# Mutations in a minibinder against a RelE/StbE family toxin

The target is an addiction module toxin of the RelE/StbE family, from Comamonadaceae.

Target sequence: MAGKKGYRLRTIAYTKTFKKDYQRMAASGRYDMTLVNQVGGLLIAHTAQQVLSAQWSDHALIADDEWDAGDRDIHLGGDFLLIYRIDPHPEAKDMEIVIFKRLGTHSDLFG

Starting binder sequence: DPNLPFFIVIPVQDKDGKWFIVAIARVKGIPTLLDKIEYPSKKAARDAAIEVGAKYLGEELAKLQ

Co-folded model of the target and the binder:
């Protein structure tokens, strides 16, 4: 389908581990959880990579035993990190799925 | 996937050249139109899609608490 210049519709999912991370970070009361919402909106709207890199320190993680190729780290503010990836949608090849994988501090995620 | 409450919030242009955003969510697994809102430009629609997407995602994530 050549109806647009390479932008695919996106949906958002999260892993079970992200759910636990989210609950932990929210319960602490120390983090602005609306920053997760804001980044979700930016990703769904196809915000340019240059903006994500410059304003949110967005960058690829190095694949290893803990991280998969395609995993990305975005800095929400201070020591508050979101790990996500964007994959082809498993049920619709003309769509993408944004998967929130982890949420936490540098120590929580990289230890 | 049954724990995925989702939004697709996209800017679209109709046949008359008007810009909209369309917000679609899965309600019990079924894509359901939530909002269709008109905007005066592509930029306004994109900026609104970011804000609307953040709002609806935030409502879904708040349910995790």
């Amino acid at each position: 389908m050549a109806g647009k210049k390479g932008y695919r519709l996106r949906t958002i999912a999260y892993t079970k581990t992200f759910k636990k991370d989210y609950q932990r970070m929210a319960a602490s009361g120390r983090y602005d959880m609306t920053l997760v919402n804001q980044v979700g909106g930016l990703l769904i709207a196809h915000t340019a990579q240059q903006v994500l890199s410059a304003q949110w320190s967005d960058h690829a993680l190095i694949a290893d035993d803990e991280w998969d190729a395609g995993d990305r780290d975005i800095h929400l503010g201070g020591d508050f990190l979101l790990i996500y990836r964007i994959d082809p949608h498993p049920e619709a090849k003309d769509m993408e799925i944004v998967i929130f994988k982890r949420l936490g501090t540098h120590s929580d995620l990289f230890g | 996937d049954p724990n995925l409450p989702f939004f697709i919030v996209i800017p679209v242009q109709d046949k008359d050249g008007k810009w909209f955003i369309v917000a679609i969510a899965r309600v019990k697994g079924i894509p359901t139109l939530l909002d269709k809102i008109e905007y005066p430009s592509k930029k306004a629609a994109r900026d609104a899609a970011i804000e609307v997407g953040a709002k609806y995602l935030g409502e879904e994530l708040a349910k995790l608490q």

All structures and binding effects described here are predicted, not measured.

## V9M and A54R

The binder's V9, on its first strand, grazes target I44, while A54, on its helix, rests against target N37. Is the V9M/A54R mutant predicted to bind worse than the starting design?

Yes, worse, so the starting design remains the baseline. No reliable binding arrangement emerges. Arginine may be too bulky for alanine's place, though V9M could also contribute.

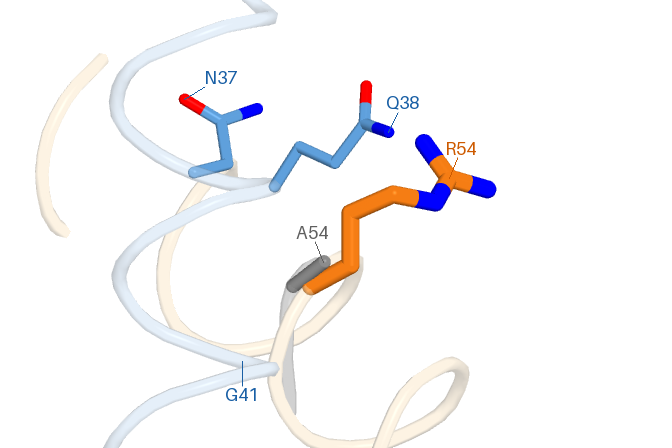
A54R is shown with the old side chain gray, the new one orange, and target N37, Q38 and G41 blue. Dashes in these pictures mark polar contacts in a single prediction; some don't hold up in repeat predictions, and the text doesn't count them.

## L57Y and L64T

On the binder's helix, L57 contacts target I12, N37, G40 and F100. Binder L64 meets target Y14, K19 and Y22, with a backbone hydrogen bond to Q23. Is the L57Y/L64T mutant worth synthesizing for tighter binding?

No, it is predicted to bind far worse, and its placement is uncertain. Tyrosine may crowd a largely nonpolar patch, while threonine offers less hydrophobic surface than leucine.

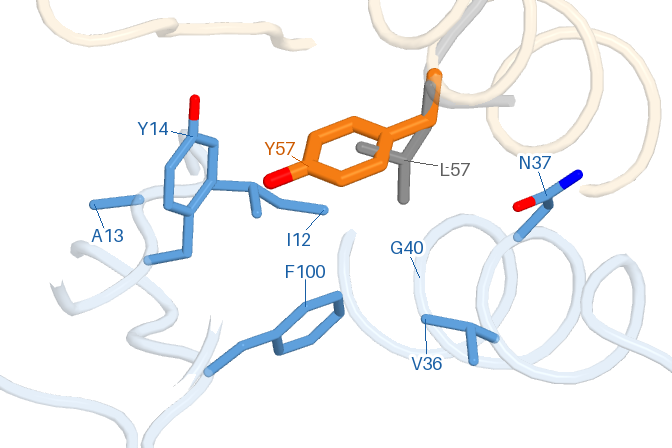
L57Y is overlaid on the baseline pose near target I12, N37, G40 and F100.

## F6Y, V9F, I50L and L64E

Binder F6 lies against target T11 and I12, and binder V9 brushes I44. The helix's I50 covers target G41, L42 and A45, and its L64 meets Y14, K19, Y22 and Q23. Do F6Y, V9F, I50L and L64E push predicted affinity up or down?

Down, sharply. Without a dependable model of the complex the cause is unclear, though L64E plausibly puts charge where nonpolar packing is needed.

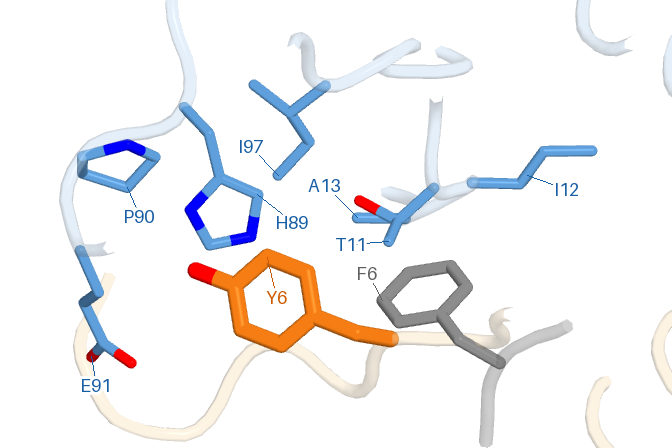
F6Y appears beside target T11, I12 and A13.

## L4E and L61R

The binder's loop residue L4 touches target A13, and its helix residue L61 sits against target Y22 and V36. Is the L4E/L61R mutant expected to bind worse?

Yes, far worse, with no convincing fit to the target. Both mutations swap leucine for a charged side chain, which is probably costly to bury.

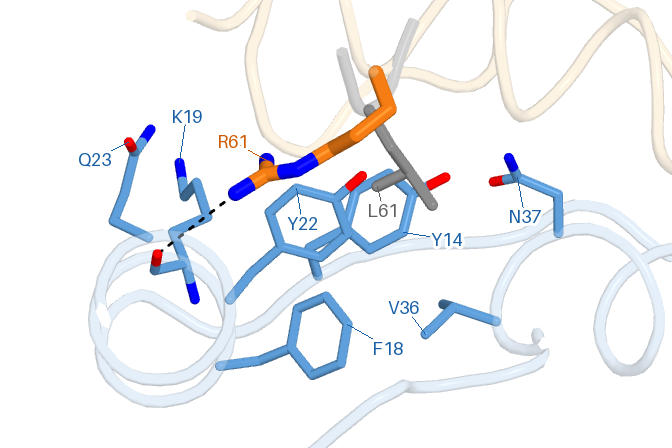
L61R is shown among target Y14, F18, Y22 and V36.

## I50L and A54V

Binder I50 and A54 face a target helix, the former at G41, L42 and A45, the latter at N37. Is I50L/A54V worth making to strengthen binding?

No, predicted binding is much weaker, and the mutant cannot be placed reliably. Both mutations preserve hydrophobicity, which suggests a problem of shape. Valine is also less suited to helices than alanine.

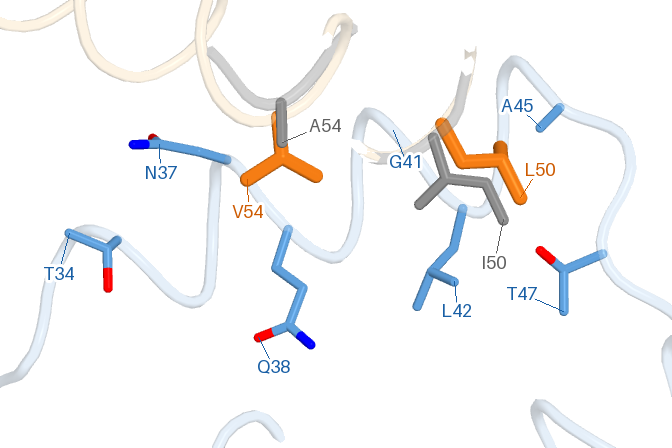
I50L and A54V are overlaid on the baseline pose near target N37, G41, L42 and A45.

## F6Y, F7Y, L57F and L61A

Binder F6 contacts target T11 and I12, while its neighbor F7 skims target R10 and I44. Binder L57 meets target I12, N37, G40 and F100, and binder L61 meets Y22 and V36. Which way do F6Y, F7Y, L57F and L61A move computed affinity?

Far down. The new contacts are unresolved, but phenylalanine may overfill position 57 while alanine leaves a gap at 61.

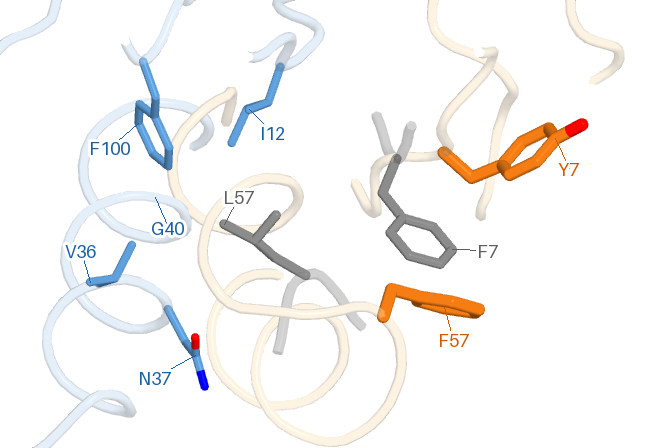
L57F and F7Y are overlaid on the baseline pose, with target I12, N37 and F100.

## F7L, R46F, L61V and L64A

Binder F7 lightly touches target R10 and I44, as binder R46 does A45. Binder L61 and L64 together cover target Y14, K19, Y22 and V36. Will F7L, R46F, L61V and L64A weaken predicted binding?

Yes, greatly, and no trustworthy pose results. Shortening both leucines probably strips packing from around target Y22, although no mutation is isolated here.

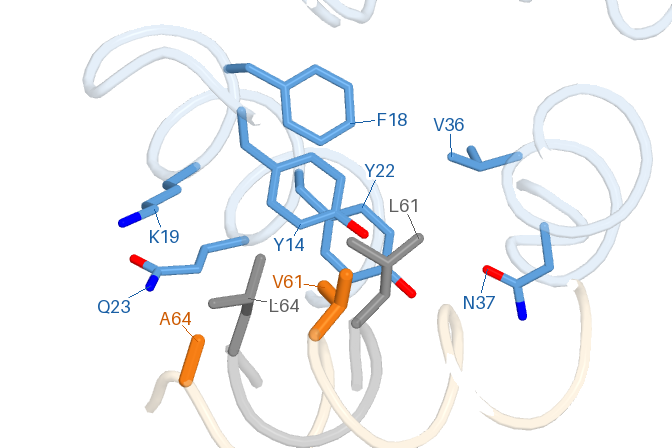
L61V and L64A appear with target Y14, K19, Y22 and V36.

## F6Y, R46N, I50Y and L57D

Binder F6 meets target T11 and I12, and binder R46 grazes A45. Binder I50 covers target G41, L42 and A45, and binder L57 contacts I12, N37, G40 and F100. Does F6Y/R46N/I50Y/L57D merit synthesis as a tighter binder?

No, it is expected to bind worse. Its orientation is uncertain, but burying aspartate beside target I12 and F100 is a plausible penalty.

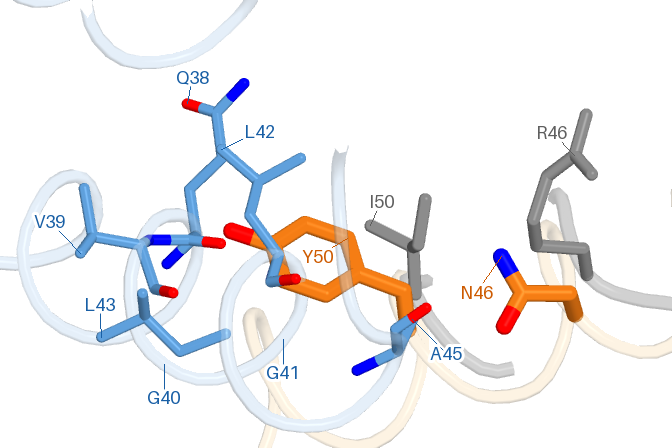
I50Y and R46N are overlaid on the baseline pose near target G41, L42 and A45.

## F7L and A49L

Binder F7 only skims target R10 and I44, and A49, on the binder's helix, has no steady partner. Do F7L and A49L raise or lower predicted affinity?

They raise it greatly, and this mutant becomes the baseline. Binder L7 forms a backbone-to-backbone hydrogen bond with target I12, and binder L49 packs against I44 and A45, although binder F6 loses target T11. Strand pairing and added hydrophobic burial probably help, but their shares cannot be separated.

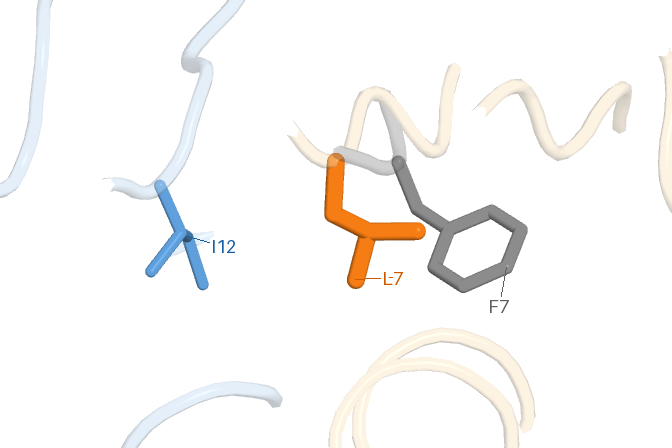
F7L is shown beside target I12.

## L7Q, I8L, A54L and G58S

The binder's L7 pairs with target I12, and its I8 rests on T11. Binder A54 contacts target N37, which binder G58 just reaches. Is L7Q/I8L/A54L/G58S predicted to bind worse than the new baseline?

Yes, far worse, leaving no credible model of the complex. Enlarging A54 again accompanies a loss, which suggests limited room there, though the other mutations may matter.

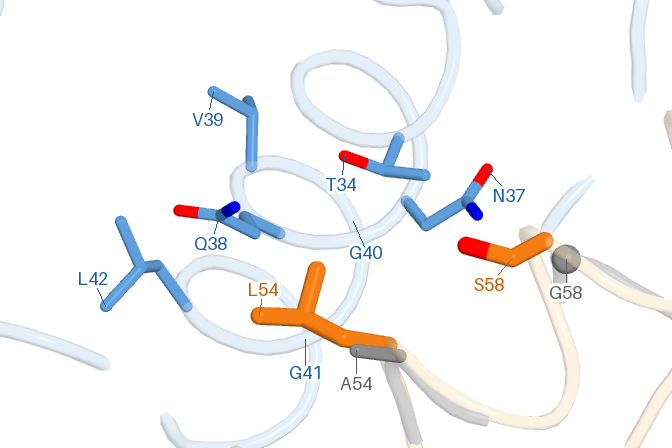
A54L and G58S are overlaid on the baseline pose near target T34, N37 and Q38.

## I8T and I50A

Binder I8 leans on target T11, and binder I50 on target G41, L42 and A45. Is I8T/I50A worth synthesizing if the goal is tighter binding?

Yes, likely so: predicted binding improves, and both mutations join the baseline. Binder T8 keeps target T11, binder A50 keeps L42, and binder P11 now packs against target L9. Threonine preserves the branching that strands favor, and alanine may let the helix settle more comfortably.

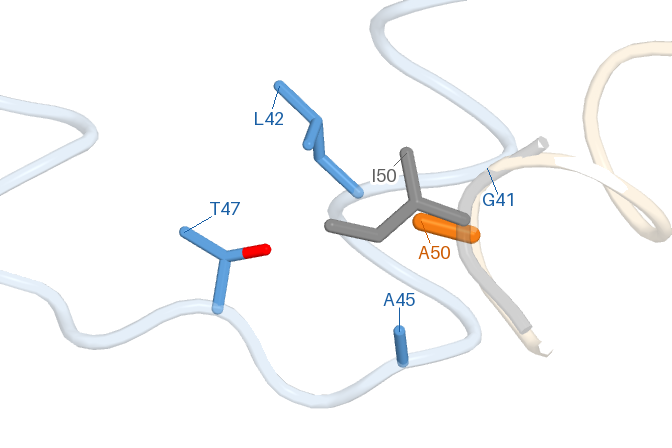
I50A appears with target G41, L42 and A45.

## D1L and L61R

D1, at the binder's tip, makes no lasting contact, whereas binder L61 meets target Y22 and V36. Do D1L and L61R send modelled affinity up or down?

Steeply down, with no well-defined pose. L61R has now accompanied large losses with different partners, making charge at this position the likelier cause.

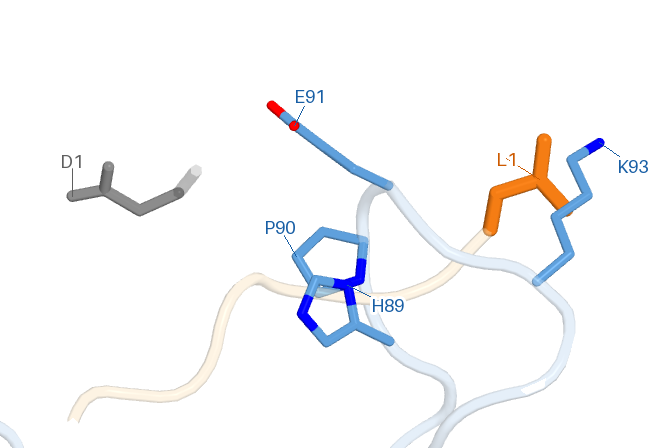
D1L is overlaid on the baseline pose near target H89, P90, E91 and K93.

## L4M, R46L, L57V and G58Y

Binder L4 grazes target A13 and I97, and binder R46 now rests on target Y7. Binder L57 contacts target I12, N37, G40 and F100, while binder G58 brushes N37. Is L4M/R46L/L57V/G58Y expected to bind worse?

Yes, worse. Binder M4 only grazes target A13, binder L46 loses Y7, and binder V57 misses I12 and F100. Binder Y58 takes over target N37 from A54. New packing of binder V9 on target I44 and binder L61 on Y14 apparently cannot offset these losses.

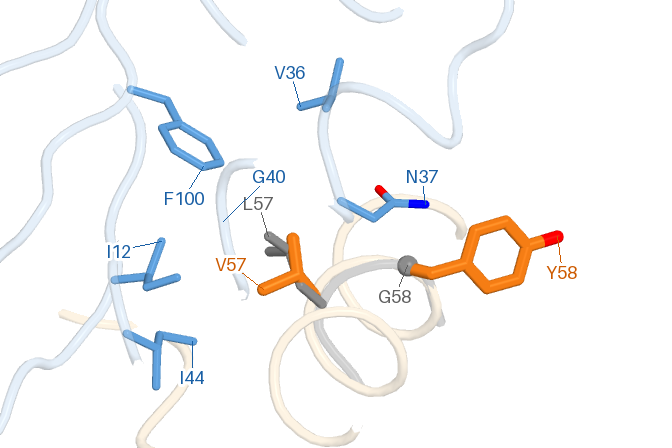
L57V and G58Y are shown with target I12, N37, G40 and F100.

## P5D, F6S, P31D and E38Q

The binder's loop residue P5 touches target T11, H89 and I97. Binder F6 lies along target I12, A13 and Y14, sharing a backbone hydrogen bond with I12. Binder P31 and E38 lack steady target contacts. Is P5D/F6S/P31D/E38Q worth making for stronger binding?

Yes, it is predicted to bind better and becomes the baseline. Binder D5 packs against target Y14, pairs with its backbone and forms a salt bridge with K19. Binder S6 and L4 touch target A13, while binder D31 and Q38 stay out of contact.

Binder L7 and T8 gain hydrogen bonds to target Y14 and T11, respectively, although binder T8, A50 and L64 lose some packing. Replacing proline frees a backbone NH and relaxes the chain's geometry, which may extend the strand pairing, but no mutation is tested alone.

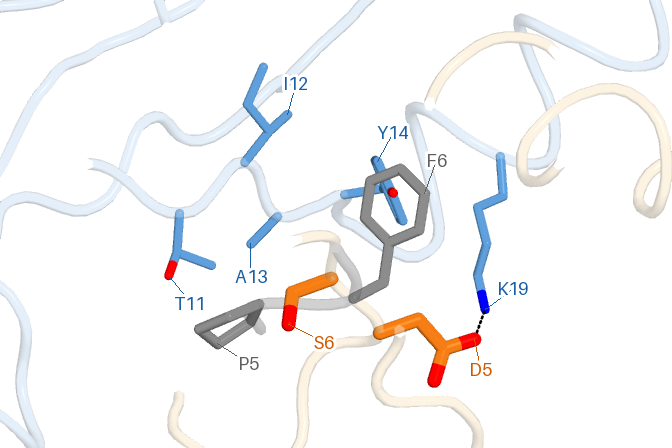
P5D and F6S appear near target I12, A13, Y14 and K19, with the old binder overlaid on the new pose.

## L4M, R46F, E51K and G58S

Binder L4 contacts target A13, binder G58 skims N37, and the helix's R46 and E51 have no steady target partners. Do L4M, R46F, E51K and G58S push predicted affinity up or down?

Neither direction, it seems, so the baseline stands. Binder M4 spreads over target A13, Y14 and T15, and binder S58 packs against and hydrogen-bonds to N37. Binder F46 and K51 remain unengaged. The added contacts may merely repay the cost of ordering side chains and shedding water.

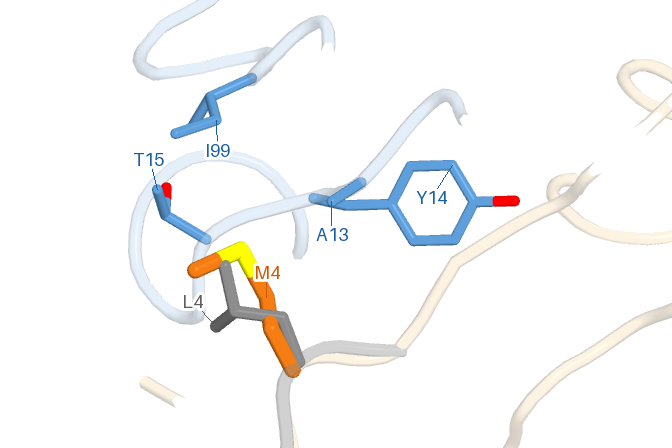
L4M is shown beside target A13, Y14 and T15.

## A50F and L57V

Binder A50 now only brushes target G41, L42 and A45, while binder L57 contacts I12, Y14, N37, G40 and F100. Is A50F/L57V predicted to bind worse?

No, about equally, and neither mutation is kept. Binder F50 covers target Q38, G41 and L42, but binder V57 retains only N37 and G40. Target Y14 also loses its packing with binder D5 and its hydrogen bond with binder L7. Gains and losses may cancel.

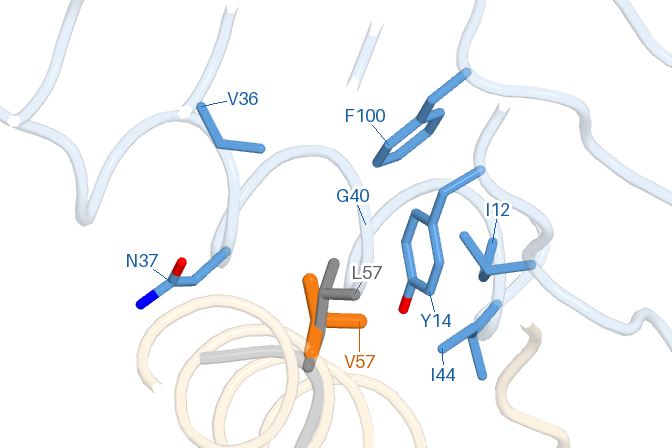
L57V appears among target I12, Y14, N37, G40 and F100.

## R26I and L61F

R26, on the binder's second strand, forms a salt bridge with target E91, and binder L61 meets target Y14 and Y22. Is R26I/L61F worth synthesizing for tighter binding?

Probably not; predicted binding looks unchanged, and the baseline stays. Binder F61 adds target F18, V36 and F100 to its contacts. That may balance the loss of the salt bridge and of the links from binder L7 and L57 to target Y14.

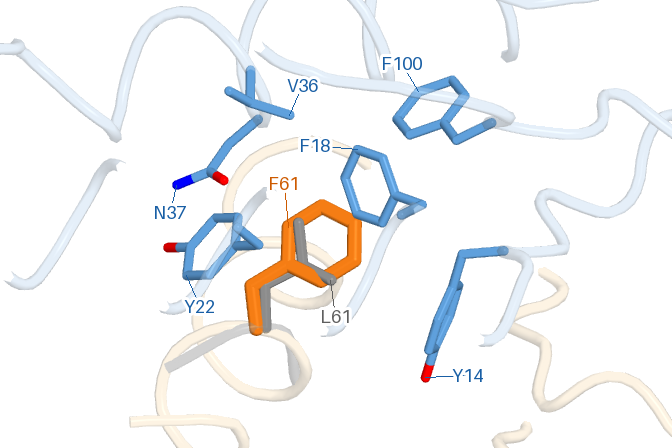
L61F is shown among target Y14, F18, Y22, V36 and F100.

## P2E and L7I

The binder's loop residue P2 grazes target E91, and its L7 makes backbone hydrogen bonds to target I12 and Y14. Which way do P2E and L7I shift computed affinity?

Neither way, apparently, so they are not carried forward. Binder E2 has no steady contact, binder I7 keeps the hydrogen bonds, and binder L57 loses target Y14. Position 7 binds through its backbone, which probably explains why a similar side chain is tolerated.

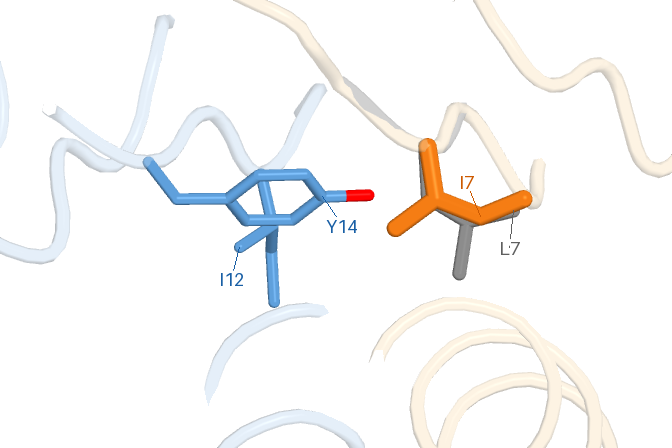
L7I appears beside target I12 and Y14.

## P5D, F6S, F7L, I8T, P31D, E38Q, A49L and I50A together

The best design of the series carries these mutations. It has a confidently modelled interface and is predicted to bind far better than the start.

Final binder sequence: DPNLDSLTVIPVQDKDGKWFIVAIARVKGIDTLLDKIQYPSKKAARDALAEVGAKYLGEELAKLQ

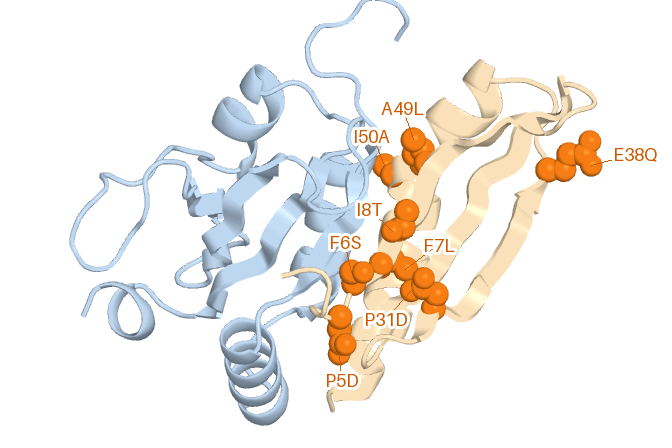
The whole final complex shows the target in pale blue and the binder in pale orange, with side chains that differ from the start as orange spheres.

The predictions favor a binder that pairs with the target strand running from T11 to Y14. Binder D5 and L7 supply backbone hydrogen bonds, D5 also offers a negative charge to target K19, and binder T8 hydrogen-bonds to T11. Serine suffices at position 6, and leucine or isoleucine suits position 7.

Along the binder's helix, they favor leucine at 49 against target I44 and A45, a small alanine at 54 against N37, and leucines at 57, 61 and 64 over target I12, F100, Y14 and Y22. Phenylalanine at 50 or 61 and valine at 57 appear tolerable in some combinations, without a net gain.

The predictions argue against enlarging position 54, putting charge at 57, 61 or 64, and shortening 61 or 64. Because every mutant combines mutations, these preferences are inferences from the series as a whole.